# A minibinder against a Gemmatimonadota HEAT repeat protein

The binder covers a mostly helical surface of a HEAT repeat domain-containing protein from a Gemmatimonadota bacterium. A tryptophan and several aliphatic side chains form a nonpolar patch there, bordered by acidic residues and by a loop carrying tyrosine and proline.

Target sequence: MSRAFIKEDHDEPTPKYQLPDPESSYYKEAAAWALIQGADQGDSRSAELATSYRWGDPTLASCVLSILKEAETSGEDRVAQLARRFLKATRQSESP

Starting binder, 64 residues: SPSPAERLLEELLREYGGRRARMFRLMYRWMRRRLEERGIALSPEAERELVEFLRHMASFMENQ

Co-folded model of the target and the binder:
């Protein structure tokens, strides 16, 4: 059987989902935006897998709050709604 | 003349219309503000960080 040489590069170093180096000073910023973008596209699971953060992770709360304020200032209602939903999820894990 | 990050943003706005383009503009404004808060908003380091940030987000968006 001669299958055309199939170039499966999944073992190679250039993945399409690459976020910044985890030691980057803006890794959390990129992860927060990826989670919001994933939710906007209806695929939060892919964003969680790519970032290794769950929706509502409190370690991103301050970053997402900053995104919310920027979205409100810019009139970007969809992003603001998603950011509020994220922040609500961070607080529900802290219920008494 | 536009900076490297501004040129990349313009390219993304042309490639992605509508809501995706608005999201890239929001990401750009937001990241600029954070760099300003760190006191490096106009340095070559800030430009590299902003370009890399936008490139990673564009790559992520292509895989959705």
């Amino acid at each position: 059987m001669s299958r055309a040489f199939i170039k499966e590069d999944h073992d190679e170093p250039t993945p399409k989902y690459q976020l910044p180096d985890p030691e980057s000073s803006y890794y959390k910023e990129a992860a927060a935006w990826a989670l919001i973008q994933g939710a906007d596209q209806g695929d939060s699971r892919s964003a969680e897998l790519a970032t290794s953060y769950r929706w509502g992770d409190p370690t991103l709360a301050s970053c997402v709050l900053s995104i919310l304020k920027e979205a409100e200032t810019s009139g970007e209602d969809r992003v603001a709604q998603l950011a509020r939903r994220f922040l609500k999820a961070t607080r529900q894990s802290e219920s008494p | 003349s536009p900076s490297p990050a501004e040129r990349l943003l313009e390219e993304l706005l042309r490639e992605y219309g509508g809501r995706r383009a608005r999201m890239f503009r929001l990401m750009y404004r937001w990241m600029r503000r954070r760099l300003e808060e760190r006191g490096i908003a106009l340095s070559p380091e800030a430009e590299r960080e902003l370009v890399e940030f936008l490139r990673h987000m564009a790559s992520f968006m292509e895989n959705q």

The binder's second and third helices meet over target Trp33. Helix 2 runs past target Glu29, Glu70 and Glu76, while helix 3 follows the target loop from Lys16 to Tyr26.

All structures and outcomes here are computed predictions, not experimental measurements. Each step edits the reference, meaning the best design so far, and is compared with it.

## 1. W30F/L35Y

W30F/L35Y ranks higher than the starting design and becomes the reference. On binder helix 2, Phe30 keeps the tryptophan's contacts with target Glu29, Trp33, Ser66 and Ile67, but gives up Cys63, Glu70 and the hydrogen bond to Ser66. Binder Tyr35 makes no lasting target contact. The smaller ring may fit this site better, although an indirect effect of Tyr35 cannot be excluded.

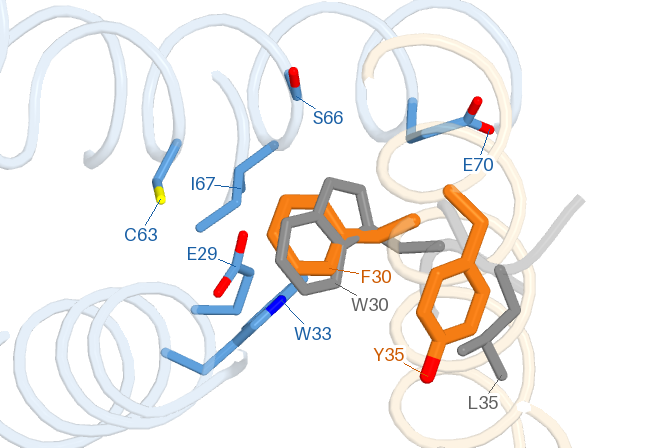
W30F/L35Y with target Glu29, Trp33, Ser66 and Ile67, showing old side chains in gray, new ones in orange and target residues in blue. In every panel, a dashed line is a polar contact in that particular model; the description keeps to bonds found in a majority of the models.

## 2. R29Q/S59N

R29Q/S59N scores about level with the reference, which stays. Binder position 29 trades a salt bridge with target Glu70 for a hydrogen bond to target Ser74, so one polar contact may compensate for the other. On helix 3, binder Ser59 rests against target Gln18, whereas its replacement only grazes target Tyr17.

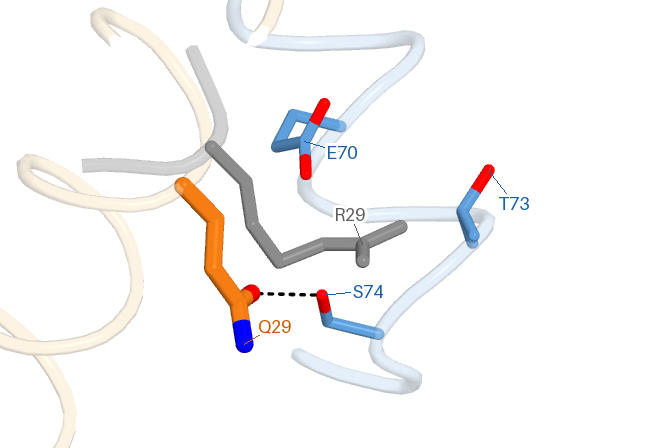
R29Q beside target Glu70, Thr73 and Ser74.

## 3. M31L/N63E

M31L/N63E is predicted to destabilize the complex and is dropped. Binder Leu31 still meets target Glu29 and adds Tyr26. At the end of helix 3, binder Glu63 stays against target Lys16 but loses the hydrogen bond to the backbone of target Pro15. Glutamate lacks asparagine's amide donor, a plausible cause, though the edits are not tested separately.

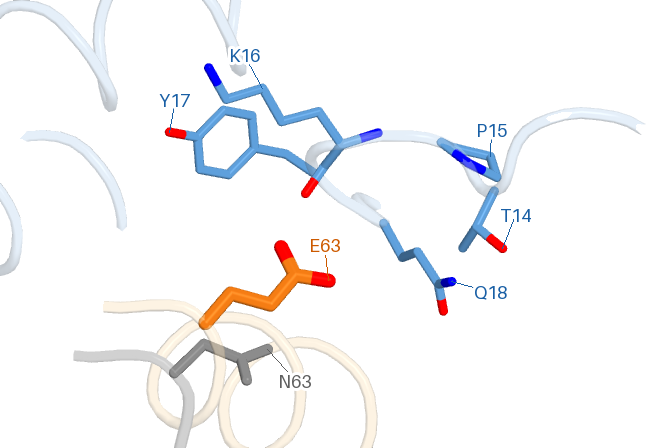
N63E along the target stretch from Thr14 to Gln18.

## 4. R33E/E52D/Q64K

With R33E/E52D/Q64K, the design scores below the reference. Binder Arg33 forms a salt bridge with target Glu70, and glutamate replaces that attraction with neighboring negative charges, a likely penalty. The other edits may contribute: the binder's shorter Asp52 loses the hydrogen bond to target Tyr26, and its Lys64 leaves target Gln41.

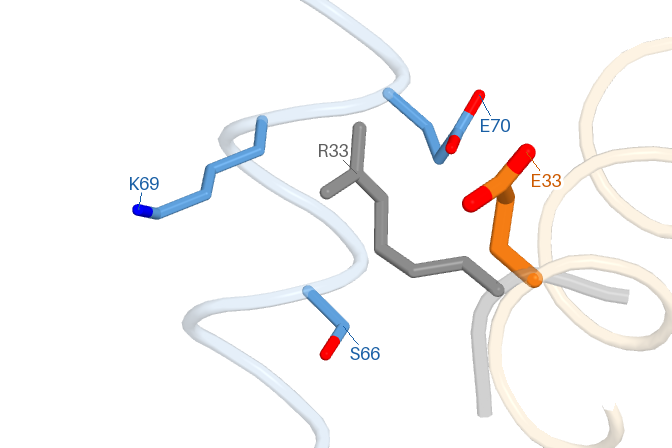
R33E near target Ser66, Lys69 and Glu70.

## 5. E52W/N63L

The E52W/N63L variant is predicted to bind more weakly. Binder Glu52 and Asn63 hydrogen-bond to target Tyr26 and the Pro15 backbone, respectively, while their replacements merely brush the loop. Hydrophobic side chains at these positions seem to bury too little surface to repay the lost bonds.

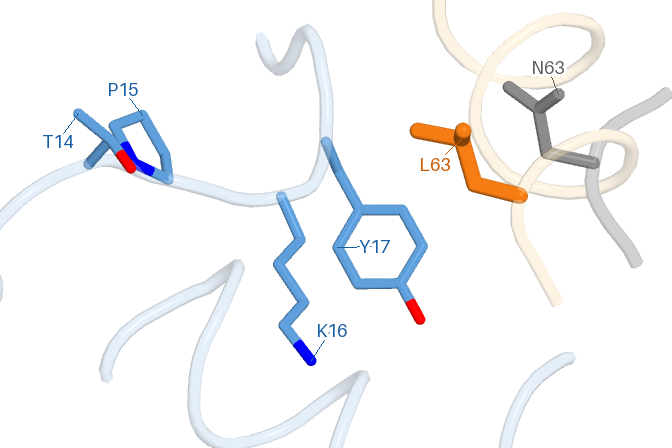
N63L with target Thr14, Pro15, Lys16 and Tyr17.

## 6. F30R/Q64S

F30R/Q64S is inferior by the score. Binder Arg30 gains a salt bridge with target Glu29, but binder Arg34 loses its own bridge to that residue. The edit also puts a charge against target Trp33 and Ile67, which probably suit a neutral ring better. At the binder's tail, Ser64 loses contact with target Gln41 and may share the blame.

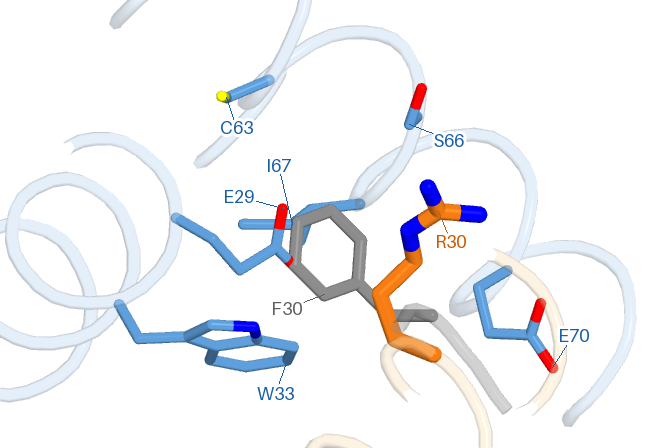
F30R among target Glu29, Trp33, Ile67 and Glu70.

## 7. R22L

R22L leaves the ranking essentially unchanged and is not kept. On helix 2, binder Arg22 forms a salt bridge with target Glu76, which leucine hardly reaches. Binder Arg19 picks up a bridge to the same glutamate, which may explain the tolerance.

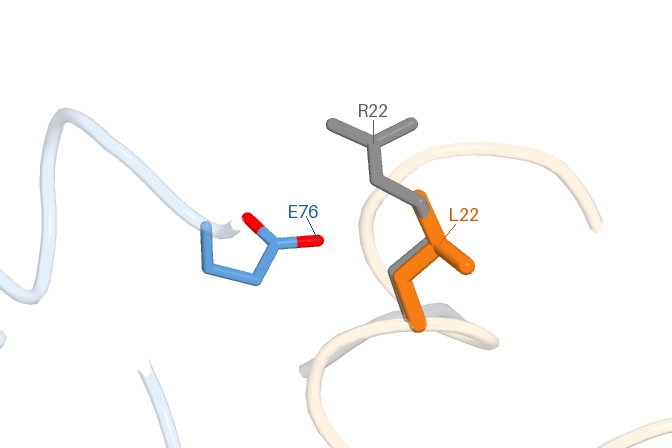
R22L next to target Glu76.

## 8. M61E

On its own, M61E ranks lower than the reference. Binder Met61, on helix 3, only skims target Gln37, and glutamate makes similarly faint contact with target Gln37 and Gln41. These contacts do not explain the loss.

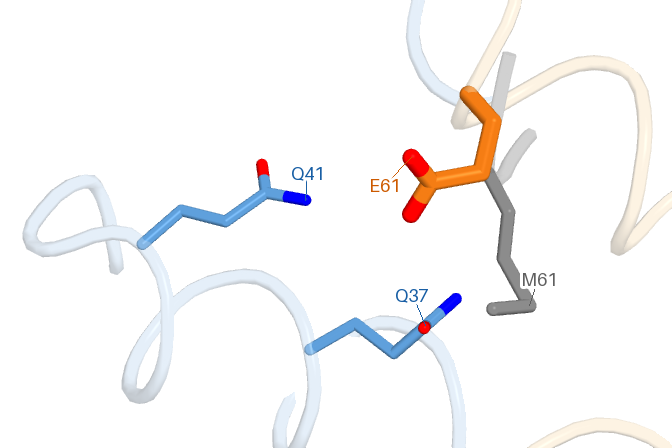
M61E with target Gln37 and Gln41.

## 9. R34Y/R38Y/H56Q

R34Y/R38Y/H56Q scores far below the reference. Binder Tyr34 hydrogen-bonds to the backbone of target Ser25 but cannot keep arginine's salt bridge with target Glu29. Binder position 38 loses its faint contacts, while binder Gln56 extends from target Pro20 to Gln18 and Leu19. Removing positive charge near target Glu29 plausibly outweighs the new contacts, but no edit is isolated.

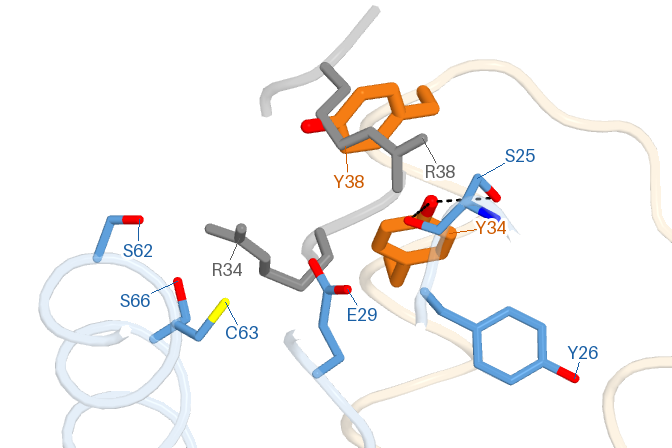
R34Y/R38Y near target Ser25, Tyr26, Glu29 and Cys63.

## 10. H56F

H56F roughly ties with the reference and is not carried forward. On helix 3, binder His56 lies against target Pro20, and phenylalanine also reaches target Gln18 and Ala30. The broader contact brings no clear predicted benefit in this design.

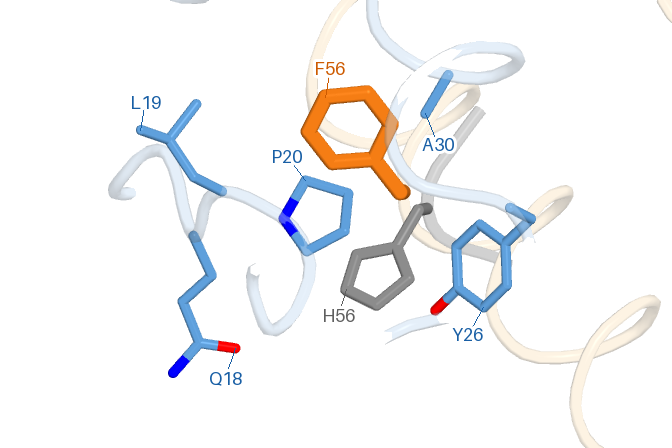
H56F beside target Gln18, Pro20 and Ala30.

## 11. F60V

F60V is predicted to stabilize the complex and gives the new reference. Binder Val60, on helix 3, retains contact with target Tyr17 and Gln37 but no longer reaches Ala34. The gain belongs to this edit alone, even though the contact shrinks. One possibility is that phenylalanine crowds this part of the interface.

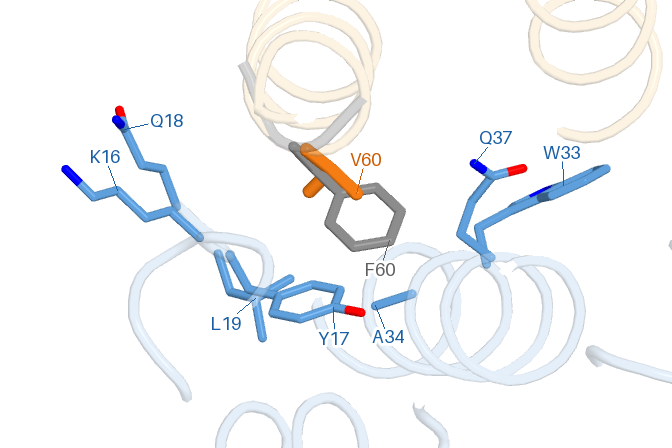
F60V with target Tyr17, Ala34 and Gln37.

## 12. L26F/E37Q/R38G

A much lower rank follows L26F/E37Q/R38G, all on helix 2. Binder Phe26 meets the same target residues as leucine, including Trp33, Ala71 and Val79, but needs more room. Binder Gln37 loses a hydrogen bond to target Ser66, and binder Gly38 loses the salt bridge that arginine makes with target Glu29 in this reference. Glycine also tends to weaken helices, so any of these edits could contribute.

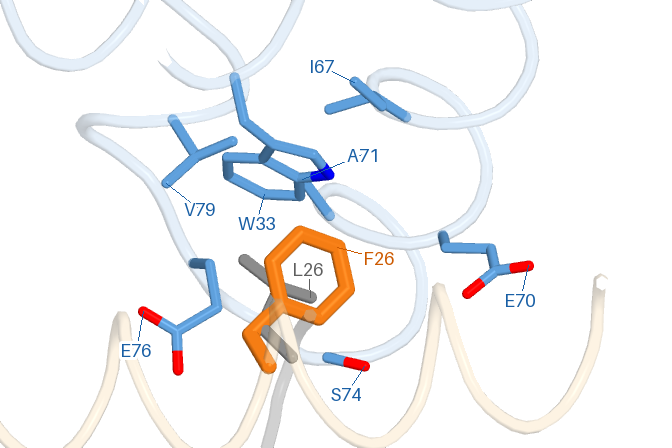
L26F among target Trp33, Glu70, Ala71, Glu76 and Val79.

## 13. F30R/E49V/Q64V

F30R/E49V/Q64V is predicted to bind far more weakly. As in step 6, binder Arg30 pairs with target Glu29 while binder Arg34 loses that partner. Binder Val49 stays against target Tyr26 without the hydrogen bond to Ser25, and binder Val64 keeps contact with target Gln41. The repeated pattern suggests that the two arginines compete, although F30R is not tested alone.

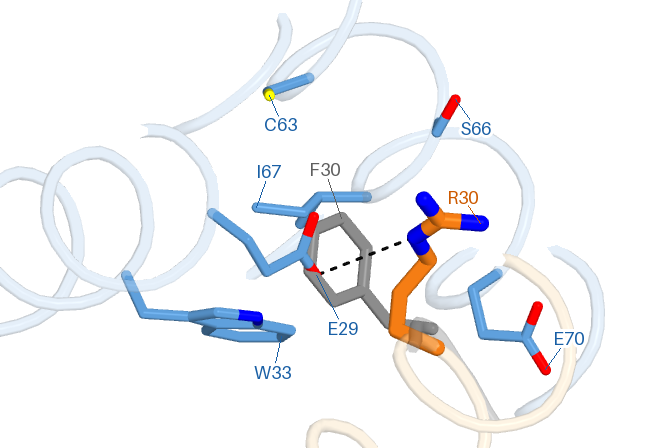
F30R with target Glu29, Trp33, Ser66 and Ile67.

## 14. F30M/R33H/F53R

By the score, F30M/R33H/F53R is greatly inferior. In the reference, binder Phe30 and Phe53 both lie against target Trp33, and binder Arg33 pairs with target Glu70. The variant cannot be placed reliably on the target, so its contacts are unknown. Losing both rings while adding a charge may disrupt the nonpolar center.

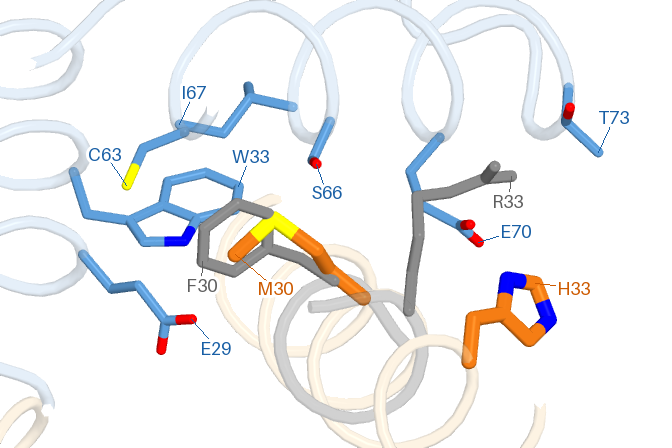
F30M/R33H with target Trp33, Ser66, Ile67 and Glu70.

## 15. L13E/M23L/H56F

L13E/M23L/H56F is predicted to bind more tightly and takes over as the reference. Binder Phe56 gives up histidine's hydrogen bond to the target Gln18 backbone, keeps target Leu19 and Pro20, and adds Tyr17, Ala30 and Ala34. Binder Leu23 touches the target only lightly, and binder Glu13, on helix 1, makes no persistent contact.

H56F alone is neutral in step 10. The ring may now use space near target Ala34 freed by F60V, or the gain may come from the accompanying edits.

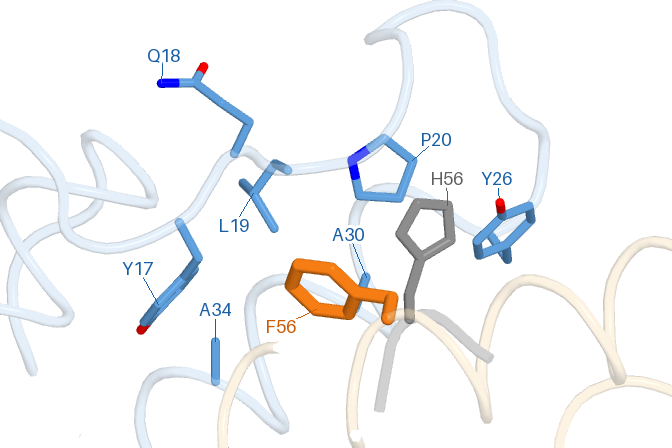
H56F among target Tyr17, Leu19, Pro20, Ala30 and Ala34.

## 16. R22H/M27F/F30Y

R22H/M27F/F30Y ranks about even with the reference and is not adopted. Binder His22 replaces the salt bridge to target Glu76 with hydrogen bonds to that residue and the target Ser74 backbone. Binder Phe27 meets target Trp33 as methionine does. Binder Tyr30 preserves the ring's contacts and bonds to the backbone of target Cys63. Losses elsewhere, including the bridge from binder Arg19 to target Asp40, may offset these additions.

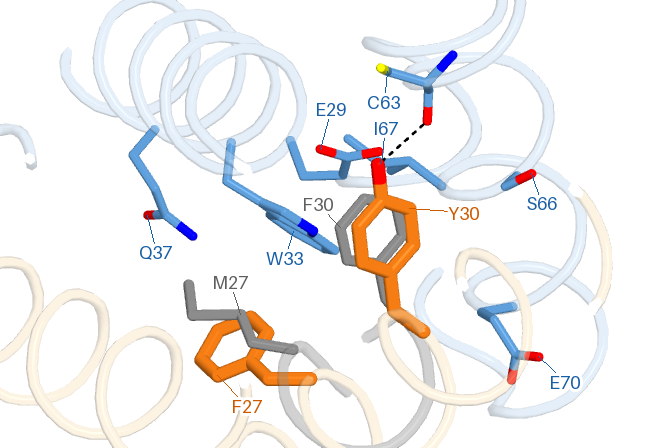
F30Y/M27F near target Trp33, Gln37, Cys63 and Ile67.

## 17. M31Y/R33M/F53A

M31Y/R33M/F53A is predicted to destabilize the complex severely. Binder Ala53 loses the phenylalanine's contacts with target Tyr26, Ala30 and Trp33, and binder Met33 stays beside target Glu70 without a salt bridge. Binder Tyr31 gains a hydrogen bond to the target Ala30 backbone, apparently too little to make up for the missing ring and charge.

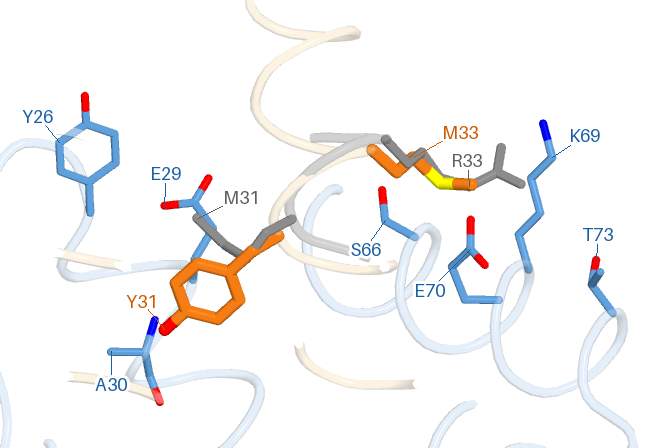
R33M/M31Y with target Glu29, Ala30, Ser66 and Glu70.

## The resulting design

The best design is the reference from step 15. It carries L13E/M23L/W30F/L35Y/H56F/F60V, ranks far higher than the start and has a confidently predicted interface.

Final sequence: SPSPAERLLEELEREYGGRRARLFRLMYRFMRRRYEERGIALSPEAERELVEFLRFMASVMENQ

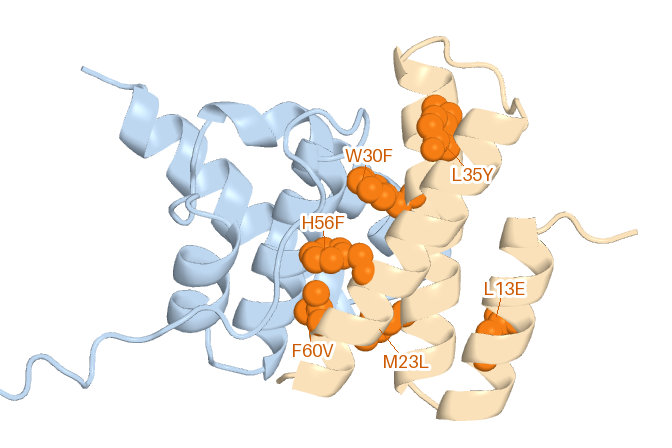
The whole final complex, with the target in pale blue, the binder in pale orange and side chains that differ from the start as orange spheres.

## What this target wants from a binder

The predictions favor a hydrophobic center around target Trp33, supplied by binder Leu26, Met27, Phe30, Phe53 and Met57. Tyrosine also appears acceptable at binder position 30. Along binder helix 3, valine is favored over phenylalanine at position 60, the only gain traced to a single edit, and the best design pairs it with Phe56.

Around that center, the predictions favor positive charge facing the target's acidic residues: binder Arg33 at target Glu70, and binder Arg34 and Arg38 at target Glu29. Binder positions 22 and 29 are more forgiving. Toward the target loop, hydrogen-bonding side chains are preferred at binder positions 49, 52 and 63.

The predictions argue against glutamate at binder position 61. Less certainly, because the evidence comes from combined edits, they also advise against arginine at binder position 30, removing the ring at 53, making the polar loop contacts hydrophobic, and giving up positive charge at 33, 34 or 38.